The target is the N-terminal Rossmann domain of ketol-acid reductoisomerase (KARI) from Methanosphaerula palustris.

Target sequence: IKKYYESDADLAAVQGKQIAVIGYGSQGRGQALNLRDSGLSVIIGLRPGRSFQQASEDGFEVFPVADAVKKADIIQILLPDESQGAVYKTEIRPYLADKKCLMFSHGFNIHYGQIVPPPNVDVVMVAPKGPGHMVRRTFEEGKGVPALIAIEQDYTGDAQAIALGYAKGIGATRAVVFET

Starting binder: MKLEEKRKFYDELKAEMKEYVEYLYKEVRNNPHSPNSPKKLKKTEELEKDMDEYLEEMKKELEEEYKKEKQ

Predicted starting complex, target first:
């Protein structure tokens, strides 16, 4: 299978783009912190709750989900599986304008039809294979957690470069990225 | 990271990789008549092999670190 490392990915593919991380559990926090430390622009999309305070204390701008999606070029969905479909349909899908990139860390919802993207966006998976606190901790040590990428829909022609650039931003290319 | 923590991380990584591979095998088994099933099966087997190779290298590094700590 195809494998990628540091020299195969370029942060320029995601530099200058607004990234929204939707959800701020362990994985969302780990990815968001790493992306920001990589020099990328990151906002957090959340529904009201305890994670709102944690994200703010970590220094991120935090918005309701719909508002974060409206502002973003890249939308990484890191919500619990049971809420992804409902939040997607009501707070994400209506705001997926032309050329945005919809990103997810698990293929389940797309393959079972719960997340149906419009045809005019990129759709990729970038999925670290490890707990979110290790995504953060290995990054701080100059290492990374292996990740999977998949290109489900490439509207712009840039989807693979975006997936690899994002994976580099969270540190995965320091370990290995597998393309499935 | 301490050696004990590295071992726990290895176990977690191995579990998540195996879970994803089993998910992919389940998808193939649940769609036995799809014209894409043979290609998907081959890709899943290749991914499993490559993930197992990565895990084996990580395990070797942990074993070498354990030996150095005993010295």

All structures and binding outcomes here are computed predictions, and none has been measured.

## Glu5 and Met17

Problem: Binder Glu5 forms a salt bridge with target Arg137, and Met17 rests against target Lys129 and Pro146. What happens with Glu5 to Gln and Met17 to Thr?

Solution: The mutant is far less likely to bind, by the model, which cannot place it reliably. Losing the charge, the long nonpolar side chain, or both could be responsible.

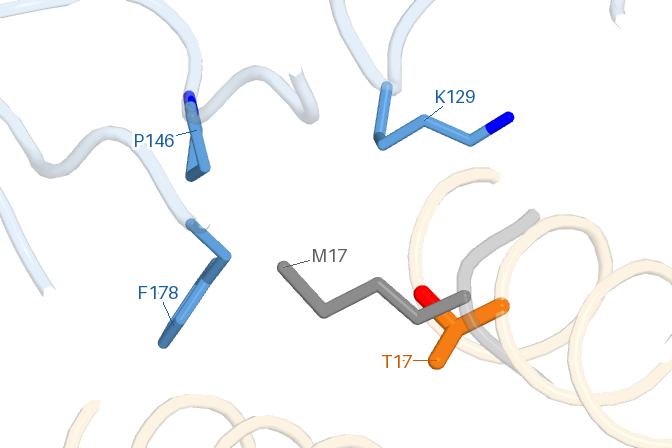
Met17 to Thr near target Lys129, Pro146 and Phe178, with the old side chain gray, the new one orange and target residues blue. In every panel, a dashed line is a polar contact in that particular model; the text follows the consensus of the predictions, so the two can differ.

## Tyr23 and Tyr54

Problem: Tyr23 grazes target Gly107, Phe108 and His111, while Tyr54 lies against target Pro146 and Val176. How do Tyr23 to Ile and Tyr54 to Ala fare?

Solution: By the score, this mutant is far inferior. No convincing complex emerges, and either missing ring might explain it.

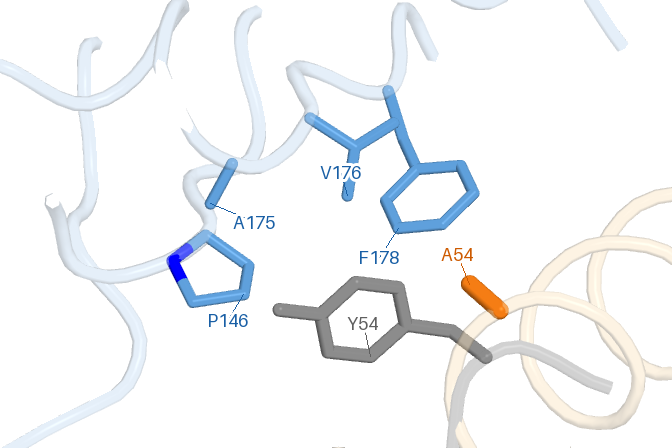
Tyr54 to Ala near target Pro146, Ala175, Val176 and Phe178.

## Leu13 and Leu47

Problem: Leu13 contacts target Lys129 and Pro146, and Leu47 meets target Ile1, Leu148 and Phe178. What about Leu13 to Gln with Leu47 to Val?

Solution: Binding is less likely, by the model. Gln13 only brushes its neighbors. Val47 keeps target Ile1 and gains Thr180 but loses Leu148 and Phe178, so it may be too short for this hydrophobic patch, though either mutation could contribute.

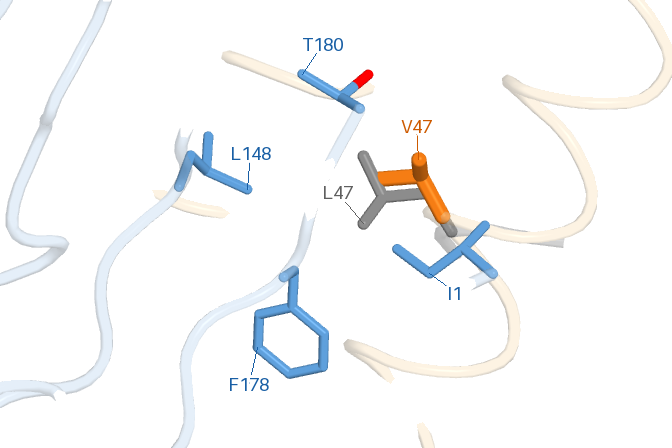
Leu47 to Val near target Ile1, Leu148, Phe178 and Thr180.

## Phe9 and Asp50

Problem: Phe9 covers target Met134, Thr138 and Val145. Asp50 touches target Ile1 and Phe178 and hydrogen-bonds to the Ile1 backbone. What do Phe9 to Glu and Asp50 to Glu do?

Solution: The pair is inferior by the score, despite new salt bridges from Glu9 to target Arg137 and Glu50 to target Lys3. These apparently cannot offset the losses, which include packing at position 9 and the hydrogen bond at 50.

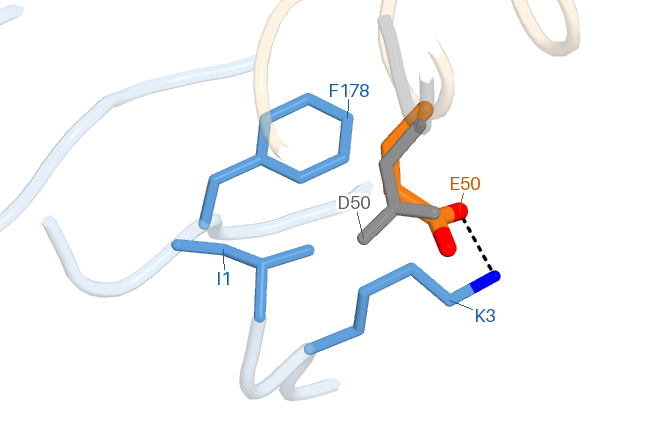
Asp50 to Glu near target Ile1, Lys3 and Phe178.

## Phe9 and Glu27

Problem: Phe9 covers that same patch, and Glu27 hydrogen-bonds to target Tyr112. What follows from Phe9 to Leu and Glu27 to Leu?

Solution: The mutant is about as likely to bind, by the model, so the starting design remains the baseline. Leu9 retains only target Met134, but Leu27 settles against target His111 and Tyr112, and binder Tyr23 engages target His106 and Phe108. Gains and losses may cancel.

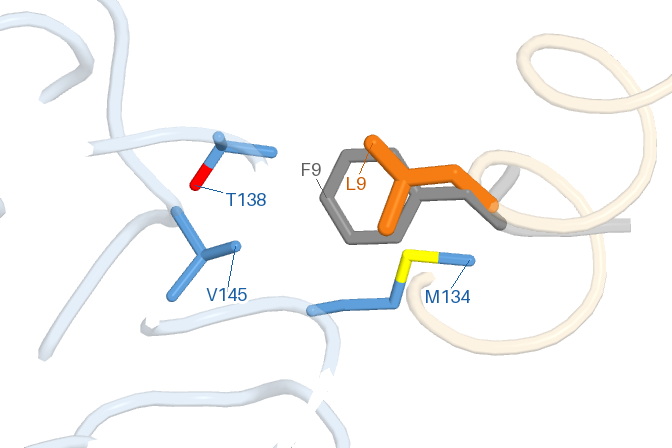
Phe9 to Leu near target Met134, Thr138 and Val145.

## Glu12 and Glu27

Problem: Glu12 leans on target Pro131, and Glu27 bonds to target Tyr112. How does the binder take Glu12 to Leu and Glu27 to Gln?

Solution: It is superior by the score and becomes the baseline. Leu12 still meets Pro131, while Gln27 has no consistent partner in this structure. The contacts do not explain the gain, and neither mutation can claim it alone.

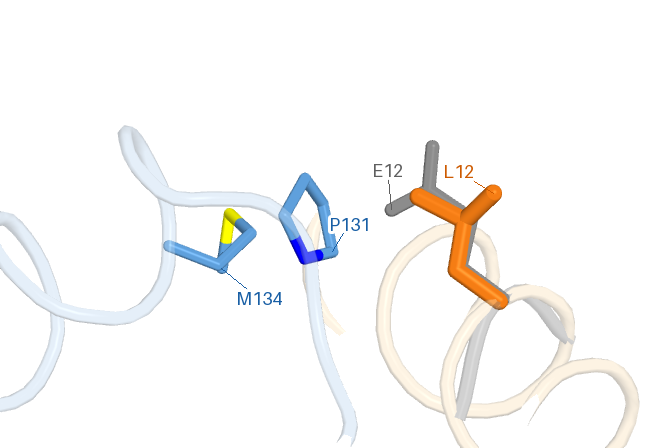
Glu12 to Leu near target Pro131 and Met134.

## Asp50

Problem: Asp50 sits against target Ile1 and Phe178, bonded to the Ile1 backbone. What does Asp50 to Phe do by itself?

Solution: The model makes this mutant far less likely to bind. Phe50 touches target Ile1, Lys3 and Phe178 but cannot form the hydrogen bond. A bulky ring probably fits poorly beside the start of the target chain.

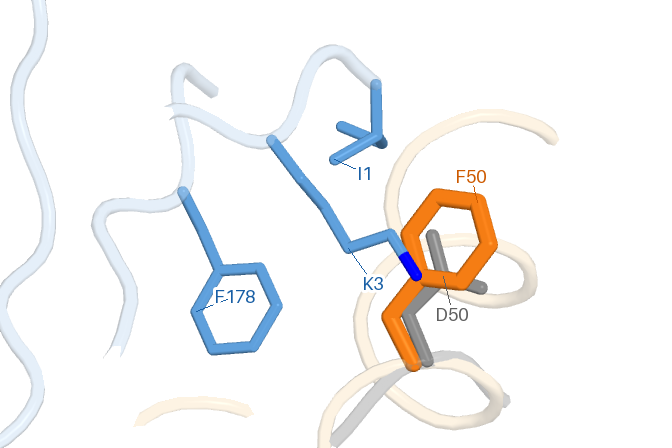
Asp50 to Phe near target Ile1, Lys3 and Phe178.

## Leu13 and Tyr54

Problem: Leu13 contacts target Lys129 and Pro146, and Tyr54 covers target Pro146 and Val176. What comes of Leu13 to Val with Tyr54 to Gln?

Solution: The result is far inferior by the score, with no dependable binding position. Both mutants that replace Tyr54 end this way, hinting that its broad ring suits this nonpolar surface.

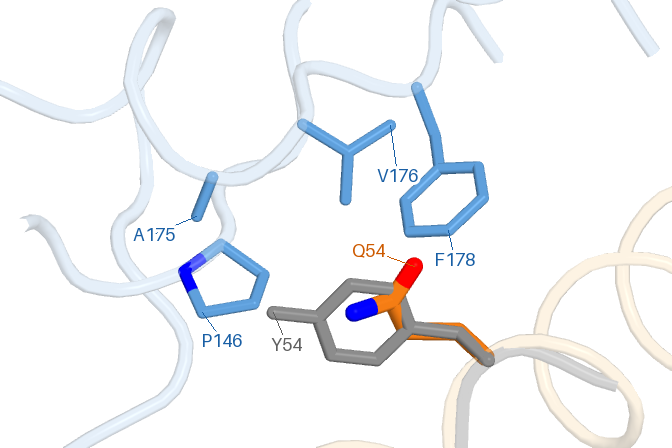
Tyr54 to Gln, overlaid on the baseline's pose, near target Pro146, Ala175, Val176 and Phe178.

## Leu13

Problem: Leu13 rests on target Lys129 and Pro146. What does Leu13 to Val do alone?

Solution: This mutant is more likely to bind, by the model, and is the new baseline. Val13 makes only glancing contact with those residues, which leaves the gain unexplained. It does point to Gln54 as the cause of the previous drop.

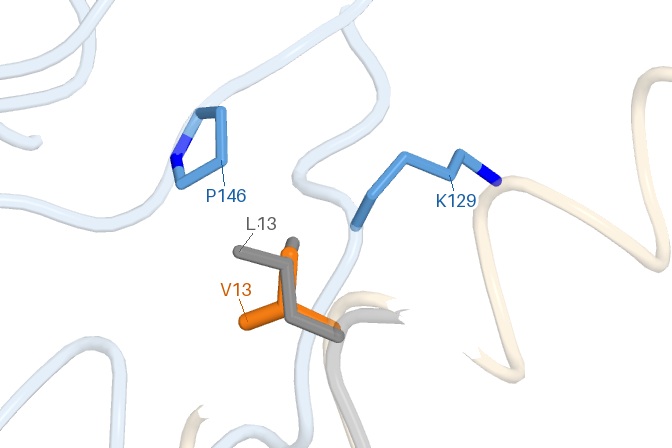
Leu13 to Val near target Lys129 and Pro146.

## Leu12 and Tyr20

Problem: Leu12 touches target Pro131, and Tyr20 now lies across target Met125, Leu148 and Thr180. How do Leu12 to Asp and Tyr20 to Ala compare?

Solution: Superior by the score, the pair carries forward. Asp12 keeps Pro131, Ala20 just skims target Lys129 and Leu148, and binder Met1 gains target Arg137 and Glu141. Removing the ring may let the helix settle differently, but Asp12 could also contribute.

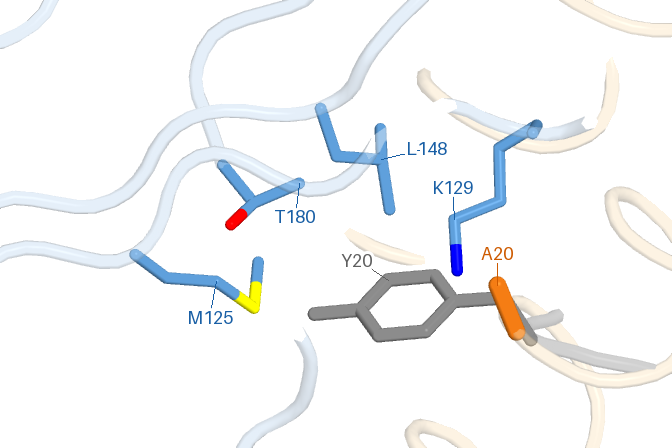
Tyr20 to Ala near target Met125, Lys129, Leu148 and Thr180.

## Glu46 and Leu47

Problem: Glu46 grazes target Ile1, while Leu47 nestles among target Ile1, Leu148, Phe178 and Thr180. What is the effect of Glu46 to Gln and Leu47 to Met?

Solution: By the model, the mutant is less likely to bind. Gln46 leans on Ile1, but Met47 loses Ile1 and Leu148, and binder Asp50 loses its hydrogen bond. Leucine's branched shape may fill this patch better.

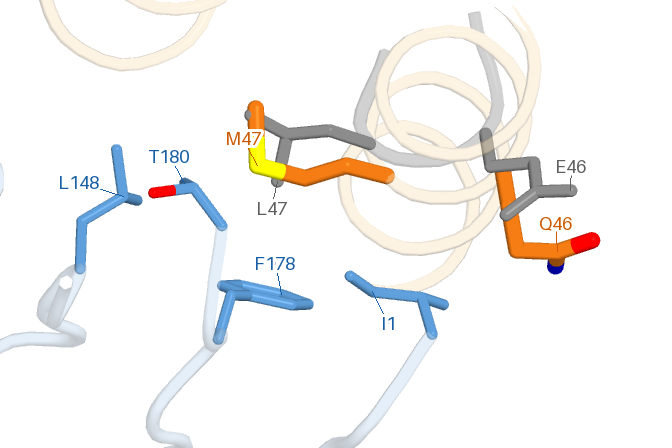
Leu47 to Met and Glu46 to Gln near target Ile1, Leu148, Phe178 and Thr180.

## Val28 and Asp50

Problem: Val28 has no lasting target contact, while Asp50 holds target Ile1 and Phe178. What changes with Val28 to Ile and Asp50 to Ala?

Solution: The mutant is comparable by the score, and the baseline stays. Ile28 remains off the interface, and Ala50 keeps only Phe178. The hydrogen bond looks dispensable, suggesting that bulk is what troubles Phe50.

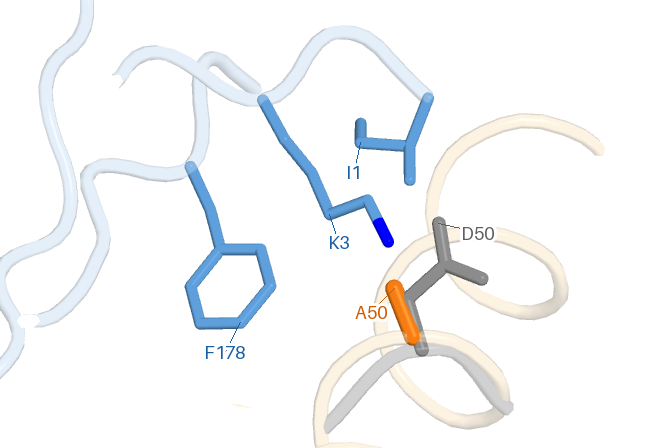
Asp50 to Ala near target Ile1, Lys3 and Phe178.

## Tyr23 and Asp52

Problem: Tyr23 now packs against target Phe108 and His111, and Asp52 has no regular target partner. What about Tyr23 to Trp and Asp52 to Asn?

Solution: Binding is about as likely, by the model, and neither mutation is kept. Trp23 adds target Gly107, while Asn52 stays clear. There seems to be room for a larger ring, but no evident reward.

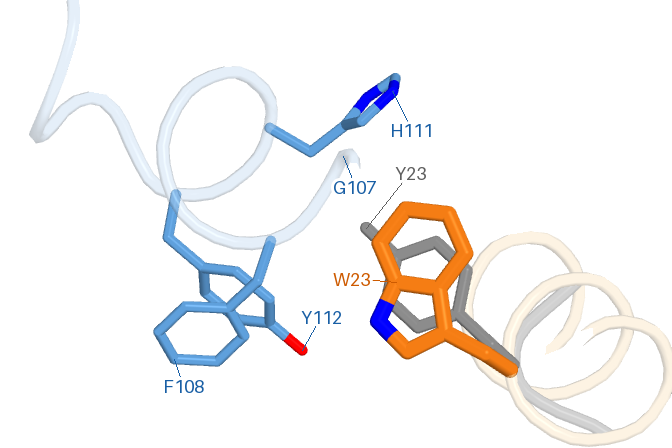
Tyr23 to Trp near target Gly107, Phe108, His111 and Tyr112.

## Lys26 and Glu46

Problem: Lys26 brushes target Tyr112, and Glu46 brushes target Ile1. How do Lys26 to Ala and Glu46 to Gln fare?

Solution: They are level with the baseline by the score and are set aside. Neither new residue holds a target contact. Since Gln46 is tolerated here, Met47 is the likelier cause of that earlier decline.

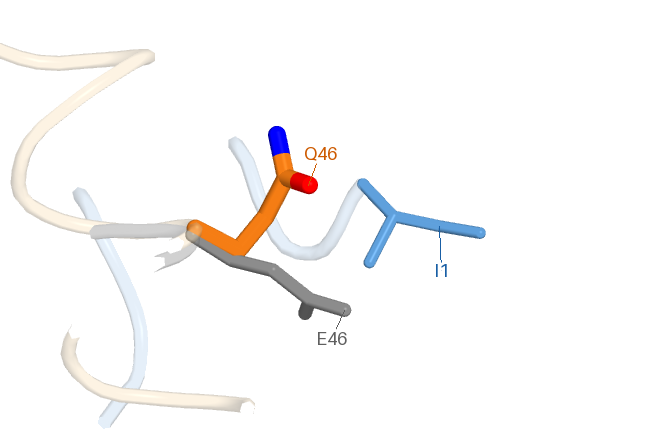
Glu46 to Gln near target Ile1.

## Gln27 and Asp50

Problem: In the current baseline, Gln27 hydrogen-bonds to target Tyr112, and Asp50 to the backbone of target Ile1. What do Gln27 to Leu and Asp50 to Ala bring?

Solution: The model finds the mutant about equally likely to bind, so the baseline stands. Leu27 lies against target His111 and Tyr112, and Ala50 against target Phe178. Nonpolar contact may substitute adequately for the hydrogen bonds.

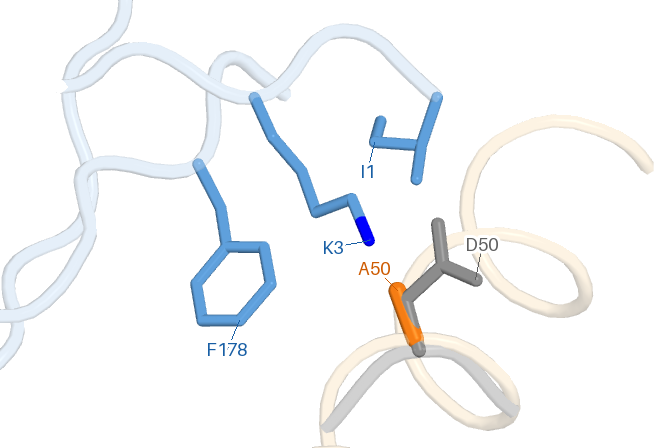
Asp50 to Ala near target Ile1, Lys3 and Phe178.

## What the target wants

The best design carries Glu12 to Asp, Leu13 to Val, Tyr20 to Ala and Glu27 to Gln. It is far superior to the start by the score, with a confidently predicted interface.

Final binder: MKLEEKRKFYDDVKAEMKEAVEYLYKQVRNNPHSPNSPKKLKKTEELEKDMDEYLEEMKKELEEEYKKEKQ

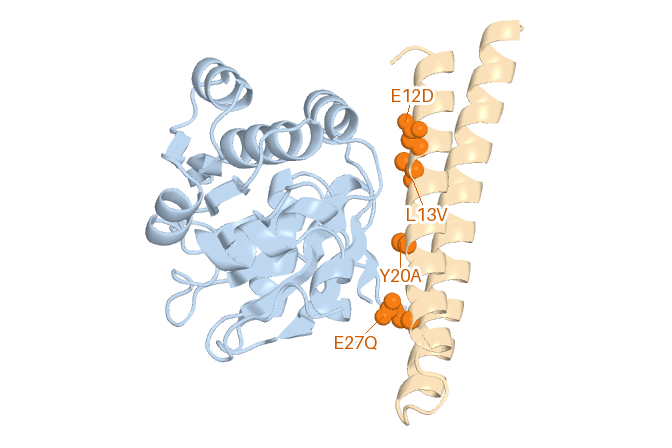
The final complex, with the target pale blue, the binder pale orange and side chains that differ from the start as orange spheres.

The predictions favor nonpolar cover for the target's hydrophobic surface: binder Tyr54 on target Pro146 and Val176, and binder Leu47, beside Met51, on target Leu148 and Phe178. On the binder's first helix, they favor a hydrophobic residue at 9 facing target Met134, and keeping Met17 on target Pro146 and Glu5 paired with target Arg137. Most of this evidence comes from paired mutations. Binder Glu16, which bonds to the backbone of target Gly130, is untested, as is Met51.

Smaller side chains are favored elsewhere on the binder: Val at 13, and Ala at 20 together with Asp at 12. Position 23 accepts Tyr or Trp, 27 accepts Gln or Leu, and 50 accepts Asp or Ala. The predictions argue against a bulky ring at 50, replacing Tyr54, swapping Leu47 for Val or Met, and trading nonpolar packing for extra salt bridges.